# Redesigning a Nanobody Against the Ribonuclease P Protein Component

The target is the ribonuclease P protein component from Anaerolineae, possibly one domain of it: MNRKFHLTQSRDFARVKSNHQTIHHSLVVMVYARNELDYSRAAIVASKKIGNAVIRNRARRRIRGCLSGLWVNIKPGWDFIFYARQRVVDAQFSEIQNAILHLLEEAGAL

The binder is a nanobody, its residues counted straight along the chain from the first one shown: QVQLVESGGGLVQAGGSLRLSCAASGSNISRYLAGWYRQAPGKQRELVAAITTSGGIFYADSVKGRFTLSRDNAKNTVYLQMNSLKPEDTAVYYCNVYDSKDYWGQGTQVTVSS

Predicted starting complex, target first:
């Protein structure tokens, strides 16, 4: 996934989180907001609650892989923050991909 | 509540084609994220192709260029045209719609022989 699509700035995280647009899934939670760009951006967060650094890095990589596969179909103009939940650690790739697909559809971003 | 009926599965030689149909009733299929999943023995169910309510279409990498998803709103039906079939495409194919939860058809078997 191209680096321009990464959400990295603290002010953007704060803006997205302050909107309180959130969709929950047992594997992943998505917090999202519109941006003023002609493209969308995403960040992936794995807190210490889900495991050690190795587990967290793996969770982030798997979520990123699923998101990259769906990226071409995502409408422009959205900022997303995906929070890994503990169940994602043991989930299959297809289950994670389904979760992200459903979250994006519910948000109207596809 | 939506009801889904698949058809078009069967036995075909590698390189052949099949067309799967999923007829919906009880609601308008254009209101849903709709598509096809497949499950081979001993494997997890995987997304094959999906069409969004806005008309965007996603394909799994393994089927891009070979499979075509379409939706006919007048017939309330979603189609999966499968060309250049490979033995690896052998699976039970399930029609799916999503509206806050998943709704599944009964599945139709596709078997691709070498």
């Amino acid at each position: 996934m191209n680096r321009k699509f990464h959400l990295t700035q603290s002010r953007d995280f704060a803006r997205v989180k302050s909107n309180h647009q959130t969709i929950h899934h047992s594997l992943v939670v998505m917090v999202y907001a519109r941006n003023e760009l002609d493209y969308s951006r995403a960040a992936i967060v794995a807190s210490k609650k889900i495991g050690n650094a190795v587990i967290r890095n793996r969770a982030r990589r798997r979520i990123r892989g699923c998101l990259s596969g769906l990226w071409v179909n995502i409408k422009p103009g959205w900022d997303f923050i995906f929070y890994a939940r503990q169940r994602v650690v043991d989930a299959q790739f297809s289950e994670i991909q389904n979760a992200i697909l459903h979250l994006l559809e519910e948000a109207g971003a596809l | 509540q939506v009801q889904l009926v698949e058809s078009g599965g069967g036995l075909v030689q590698a390189g052949g084609s099949l067309r799967l149909s999923c007829a919906a009733s009880g609601s308008n299929i254009s209101r849903y994220l709709a598509g096809w999943y497949r499950q081979a023995p001993g494997k997890q169910r995987e997304l094959v192709a999906a069409i969004t309510t806005s008309g965007g279409i996603f394909y799994a990498d393994s089927v891009k260029g070979r499979f075509t998803l379409s939706r006919d709103n007048a017939k309330n039906t979603v189609y999966l045209q499968m060309n250049s079939l490979k033995p690896e495409d052998t699976a039970v194919y399930y029609c799916n719609v999503y509206d806050s939860k998943d709704y599944w058809g009964q599945g139709t078997q596709v078997t691709v022989s070498s």

Every structure and every change in binding described here is a computed prediction; none of it has been measured.

## Ser54→Asp with Ser100→Gly

Once Ser54→Asp and Ser100→Gly are made together, the interaction with the target is predicted to be undermined. The starting design remains the current lead.

Ser54 sits in CDR2 and Ser100 in CDR3, two of the loops a nanobody commonly uses for recognition. The first replacement adds a negative charge, and the second removes a small polar side chain. Neither the starting design nor this one settles into a docked arrangement that can be trusted, so there are no reliable contacts to explain the result. With both changes made at once, neither can be singled out.

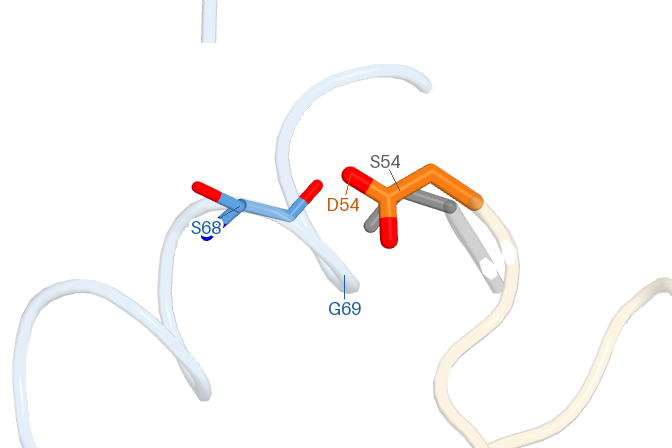
Ser54→Asp, with the old side chain in gray, the new one in orange and the target's Ser68 and Gly69 in blue; the old binder is laid onto the new pose. Here and below, any dashes link polar atoms that lie close in one sampled model; only those that persist from model to model count as bonds in the text.

## Tyr98→Arg

For the Tyr98→Arg variant, the interface with the target is predicted to bind worse. The starting design stays in the lead.

Tyr98 lies in CDR3. The replacement trades an aromatic ring for a long, positively charged chain, a drastic change of character. The model still offers no dependable docking for either version, so what the tyrosine does against the target can't yet be read from its contacts.

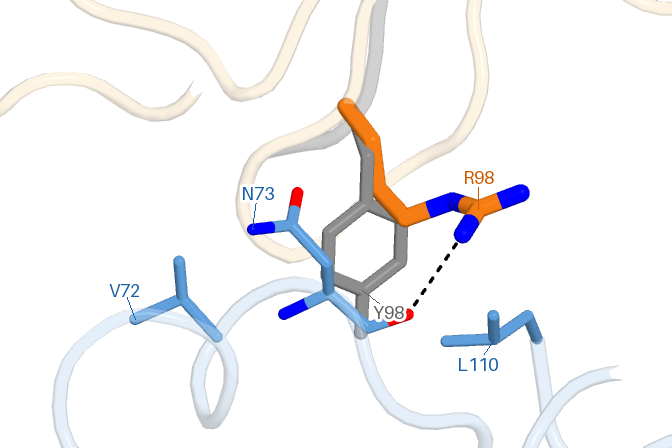
Tyr98→Arg near the target's Val72, Asn73 and Leu110, with the old binder laid onto the new pose.

## Ser54→Tyr with Ile57→Val

The affinity conferred by Ser54→Tyr plus Ile57→Val is predicted to trail that of the current lead, which is still the starting design.

Both positions are in CDR2. Tyrosine puts a large aromatic ring where a small serine was, while valine is only a slightly trimmed isoleucine. The tyrosine is the bigger disturbance, but that doesn't make it the culprit: the replacements come as a pair, and neither residue has a trustworthy contact before or after.

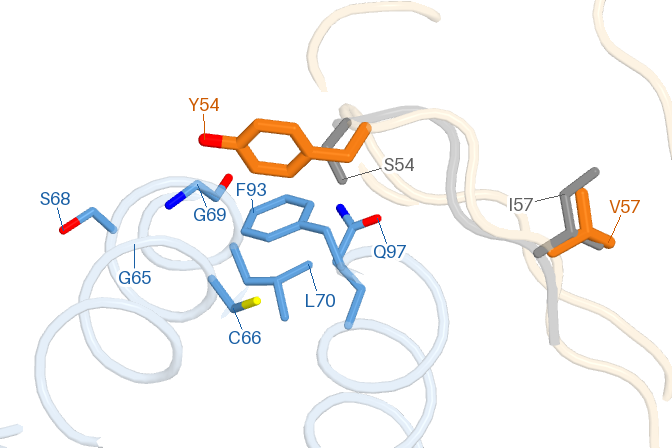
Ser54→Tyr and Ile57→Val, with the old binder laid onto the new pose and the target's Leu70, Phe93 and Gln97 among the residues drawn.

## Thr52→Pro

Basically, Thr52→Pro is predicted to push binding upward, and by a large margin. It is carried forward, and this design becomes the current lead.

Residue 52 is in CDR2. As threonine it had no contact that could be relied on. As proline it rests against the target's Leu110, the last residue of the target chain shown. Threonine carries a polar hydroxyl group, whereas proline's side chain is a compact nonpolar ring, so a likely reason for the gain is that proline makes a better neighbor for a greasy leucine.

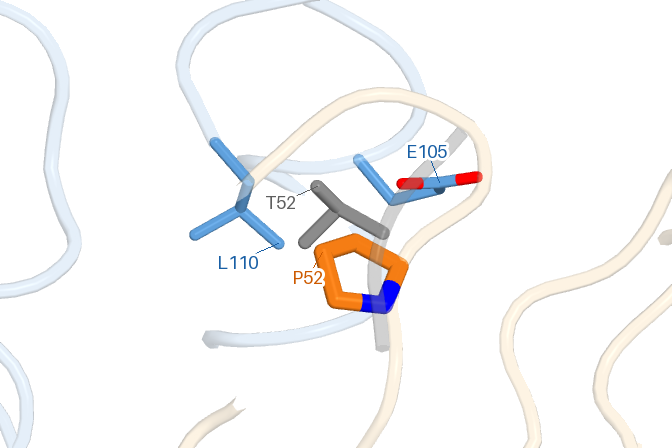
Thr52→Pro beside the target's Glu105 and Leu110.

## Thr53→Ser

Following Thr53→Ser, the binder–target complex is predicted to show improved binding. The serine is kept, giving a new lead.

This is the next CDR2 residue along, and it faces the target's Glu105, an acidic residue on a helix. Threonine hydrogen-bonds to Glu105 through both its backbone and its side chain, and serine does exactly the same. The replacement removes one methyl group and keeps the hydroxyl. The contacts therefore show why serine is tolerated, but not why it should be better.

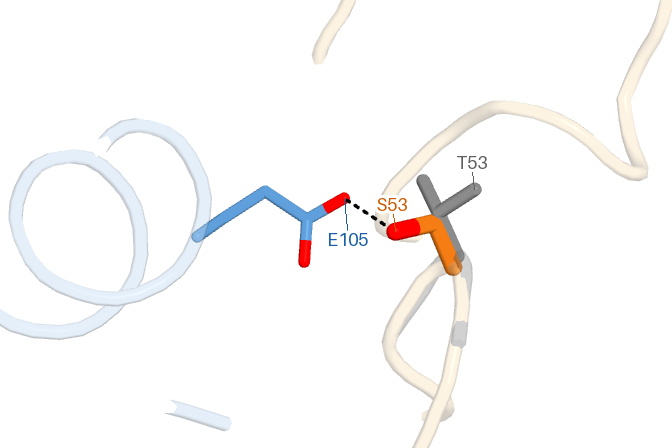
Thr53→Ser facing the target's Glu105.

## Arg31→Lys with Ala34→Val

Once Arg31→Lys and Ala34→Val are both in place, the interaction with the target is predicted to be strengthened. Both are carried forward in the new lead.

The two positions belong to CDR1. Residue 31 makes only a faint contact with the target's Glu105, whether arginine or lysine, and residue 34 has no lasting contact in either form. The visible changes are elsewhere in the binder. Leu33 gains a backbone hydrogen bond to Glu105, Tyr37 now lies against the target's Asn98, and Leu47 against its Leu101. In exchange, Tyr98 gives up its contacts with the target's Glu106, and Asp102 its hydrogen bond to His102. The pattern suggests a small resettling of the binder, but this design alone can't say which replacement is behind it.

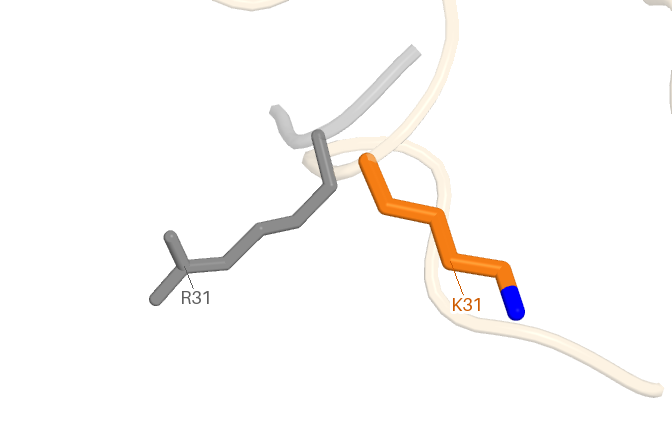
Arg31→Lys, a position with no target residue close enough to be drawn.

## Asn96→His with Tyr98→Asn

For the variant carrying Asn96→His and Tyr98→Asn, the interface with the target is predicted to bind far worse. Neither change is kept.

In the current lead, these CDR3 residues work side by side. Asn96 hydrogen-bonds to the target's His102, while Tyr98 lies against His102 and His25. With both replaced, the model loses its reliable docking altogether. Asparagine is small and polar and has no aromatic ring to offer the two histidines, which may be part of the trouble, though the pair leaves the blame undivided.

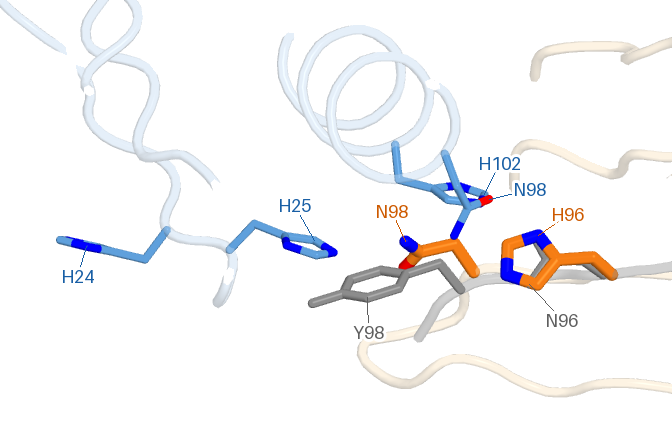
Asn96→His and Tyr98→Asn laid onto the earlier design's pose, near the target's His25, Asn98 and His102.

## Ile57→Thr

The affinity conferred by Ile57→Thr is predicted to trail that of the current lead, so isoleucine stays.

This CDR2 residue hydrogen-bonds to the target's Asn73 through its backbone, and that bond survives the replacement. The binder's Ser54 even gains a side-chain hydrogen bond to the backbone of the target's Leu110. On contacts alone the variant looks no poorer, so the predicted loss goes unexplained.

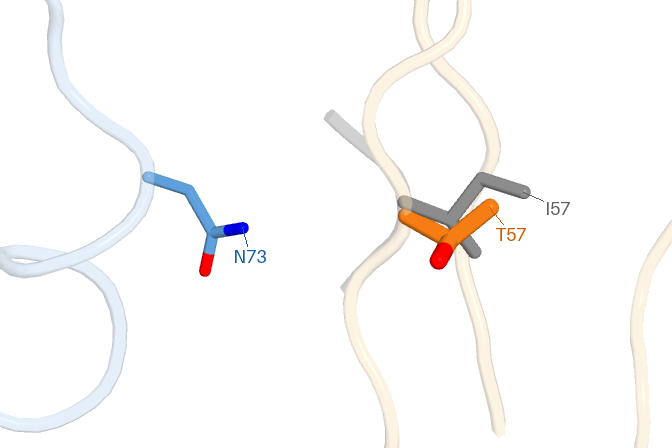
Ile57→Thr beside the target's Asn73.

## Asp102→Thr

Basically, Asp102→Thr is predicted to push binding downward. Aspartate is retained.

Near the end of CDR3, Asp102 lightly touches the target's Asn98 and His102. Threonine keeps the first of these contacts and loses the second. It also lacks aspartate's negative charge, which may have suited a spot next to a histidine. The contacts involved are weak, so this is a tentative reading.

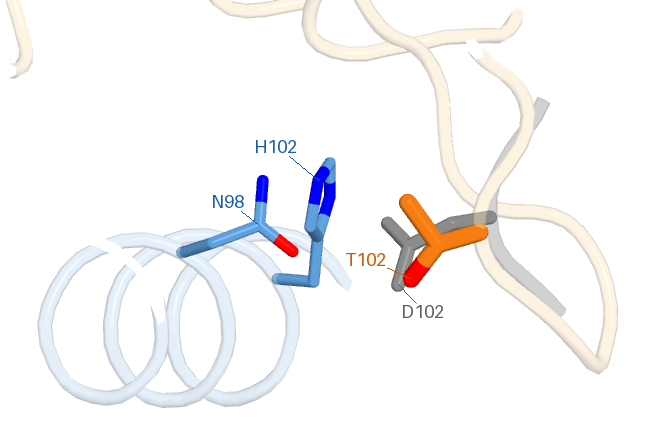
Asp102→Thr near the target's Asn98 and His102.

## Phe58→Arg with Val97→Trp

Following Phe58→Arg and Val97→Trp, the binder–target complex is predicted to show severely impaired binding. The lead is unchanged.

Phe58, at the end of CDR2, lies against the target's Leu70 and Asn73. Val97, in CDR3, only grazes His102. Once both are replaced, no dependable docking remains. Putting a charged arginine where a greasy ring met Leu70 is a plausible cause, but the bulky tryptophan arrives at the same time and can't be ruled out.

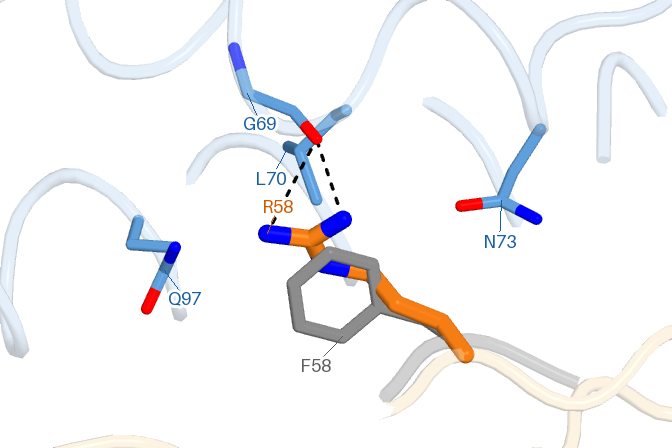
Phe58→Arg near the target's Leu70, Asn73 and Gln97.

## Leu33→Asn

Once Leu33→Asn is made, the interaction with the target is predicted to be badly undermined. Leucine stays in the lead.

Leu33, in CDR1, nestles against the target's Leu101, His102 and Glu105, and its backbone hydrogen-bonds to Glu105. With asparagine, the model can no longer place the binder with confidence. Asparagine is polar where leucine is greasy, so it probably makes a poor partner for Leu101.

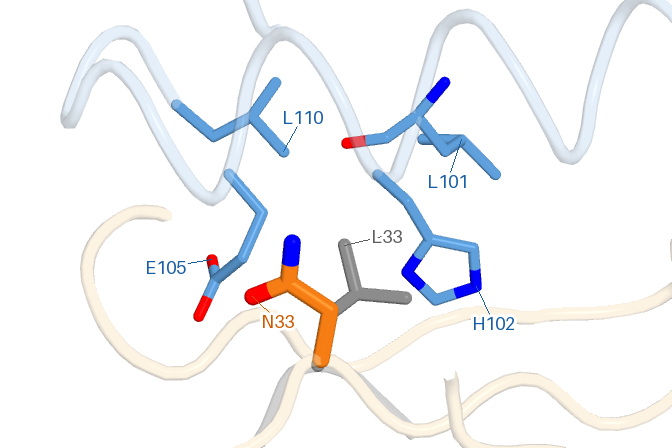
Leu33→Asn laid onto the earlier design's pose, near the target's Leu101, His102 and Glu105.

## Leu33→Tyr

For the Leu33→Tyr variant, the interface with the target is predicted to bind far worse. Leucine is kept once more.

The same contacts are at stake, and again the reliable docking disappears. Tyrosine, unlike asparagine, has a large aromatic surface, but it is bulkier than leucine and carries a hydroxyl group. The likely inference is that this spot needs a side chain that is both greasy and of modest size.

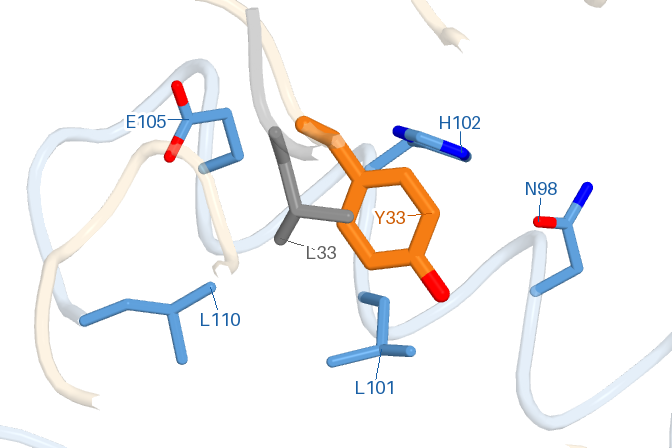
Leu33→Tyr laid onto the earlier design's pose, near the target's Leu101, His102 and Glu105.

## Lys31→Arg

The affinity conferred by Lys31→Arg is predicted to equal that of the current lead, which keeps its lysine.

This restores the original residue at position 31 while leaving Val34 in place. Both side chains are positively charged, and both make the same faint contact with the target's Glu105. Since lysine appears to add nothing over arginine here, the earlier gain from the paired CDR1 replacements leans toward Ala34→Val, even though Val34 has no steady contact of its own.

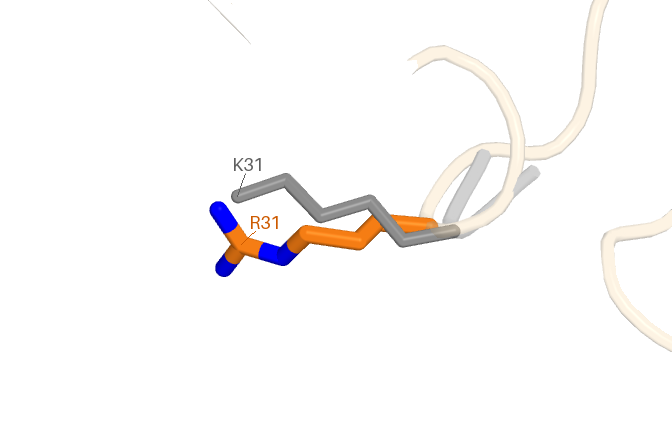
Lys31→Arg, with no target residue near enough to be drawn.

## Ser53→Thr

Basically, Ser53→Thr is predicted to push binding nowhere. The lead keeps its serine.

Threonine holds both hydrogen bonds to the target's Glu105 and adds some packing against it, while the neighboring Leu33 loses its backbone bond to the same residue. The gain and the loss may roughly cancel. Serine's earlier advantage at this position is therefore not mirrored here, where Lys31 and Val34 are also present.

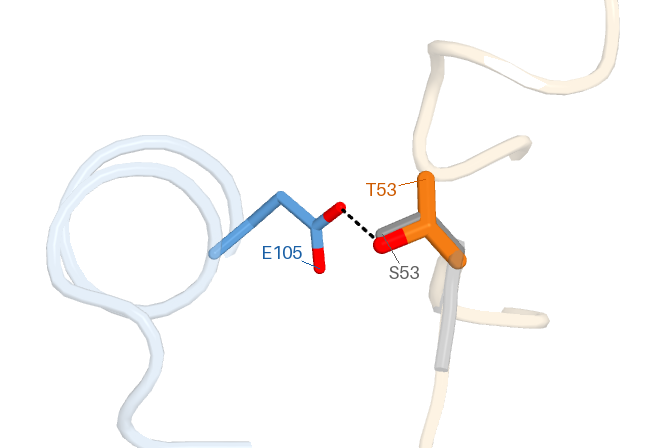
Ser53→Thr facing the target's Glu105.

## Tyr98→Arg, again

Following Tyr98→Arg, now made on the current lead, the binder–target complex is predicted to show severely impaired binding. Tyrosine stays.

This time there is a docked arrangement to compare with. Tyr98 lies against the target's His25 and His102, and with arginine the confident docking is gone. Arginine lacks the aromatic ring and brings a positive charge toward two histidines, which can themselves become positive, so it is likely a poor substitute.

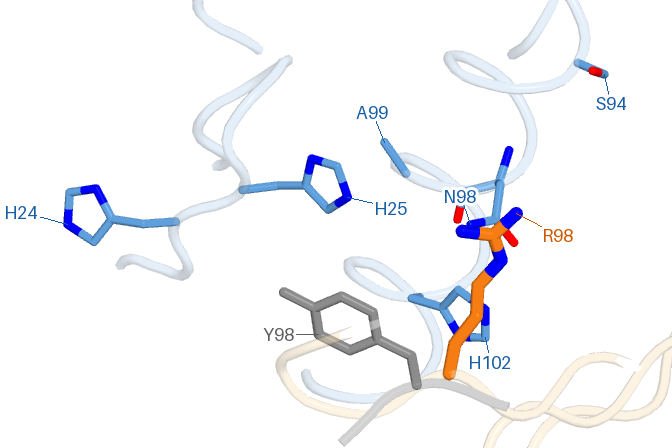
Tyr98→Arg laid onto the earlier design's pose, near the target's His25, Asn98 and His102.

## Pro52→Glu

Once Pro52→Glu is made, the interaction with the target is predicted to be heavily undermined. Proline is retained.

Pro52 rests on the target's Leu110, and with glutamate the model finds no dependable docking. A charged side chain is an unlikely match for a greasy leucine, which agrees with the earlier gain when proline replaced polar threonine.

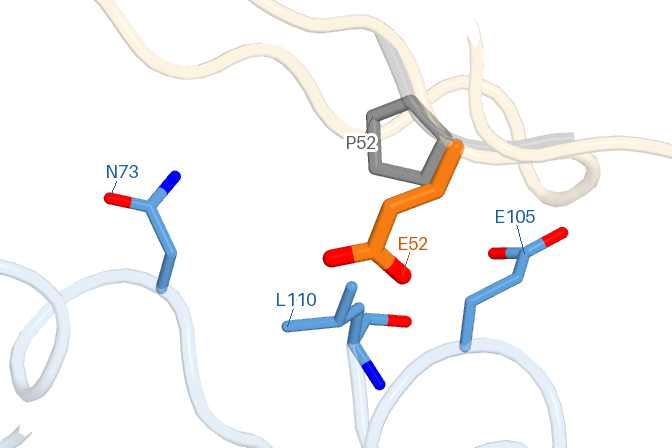
Pro52→Glu laid onto the earlier design's pose, near the target's Asn73, Glu105 and Leu110.

## The final design

The overall best is the design carrying Arg31→Lys, Ala34→Val, Thr52→Pro and Thr53→Ser. It is predicted to bind far better than the starting nanobody, with a confidently modelled interface: QVQLVESGGGLVQAGGSLRLSCAASGSNISKYLVGWYRQAPGKQRELVAAIPSSGGIFYADSVKGRFTLSRDNAKNTVYLQMNSLKPEDTAVYYCNVYDSKDYWGQGTQVTVSS

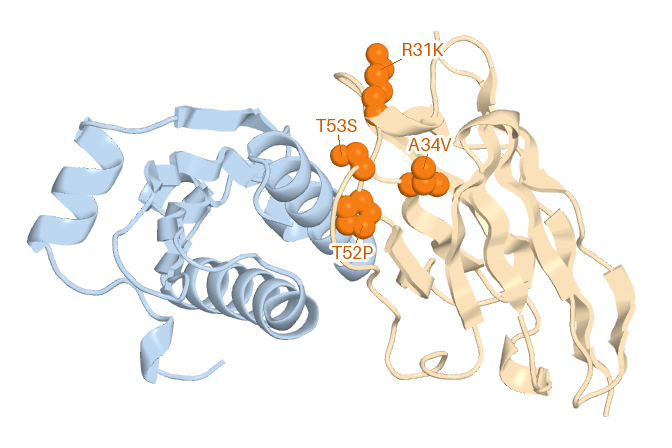
The whole final complex, with the target in pale blue, the binder in pale orange and the side chains that differ from the start as orange spheres.

## What this target wants from a binder

The predictions favor a greasy, modestly sized side chain at position 33, against the target's Leu101, His102 and Glu105; polar asparagine and bulky tyrosine both fail there. At 52 they favor compact, nonpolar proline against Leu110, over threonine and especially over charged glutamate. At 98 they favor an aromatic tyrosine beside His25 and His102, and arginine is best avoided.

Position 53 calls for a small hydroxyl side chain facing Glu105, with little to choose between serine and threonine. Position 31 accepts either positive residue. Isoleucine at 57 and aspartate at 102 are preferred to threonine, for reasons the contacts leave largely open.

Other advice is less certain. Phe58 against Leu70 and Asn73, and Asn96 bonded to His102, look worth keeping, but each was replaced only alongside another residue. The framework also contributes, with Tyr37 meeting Ser94 and Asn98, and Leu47 meeting Gln97 and Leu101. Neither was varied, so their importance is inferred from contacts alone.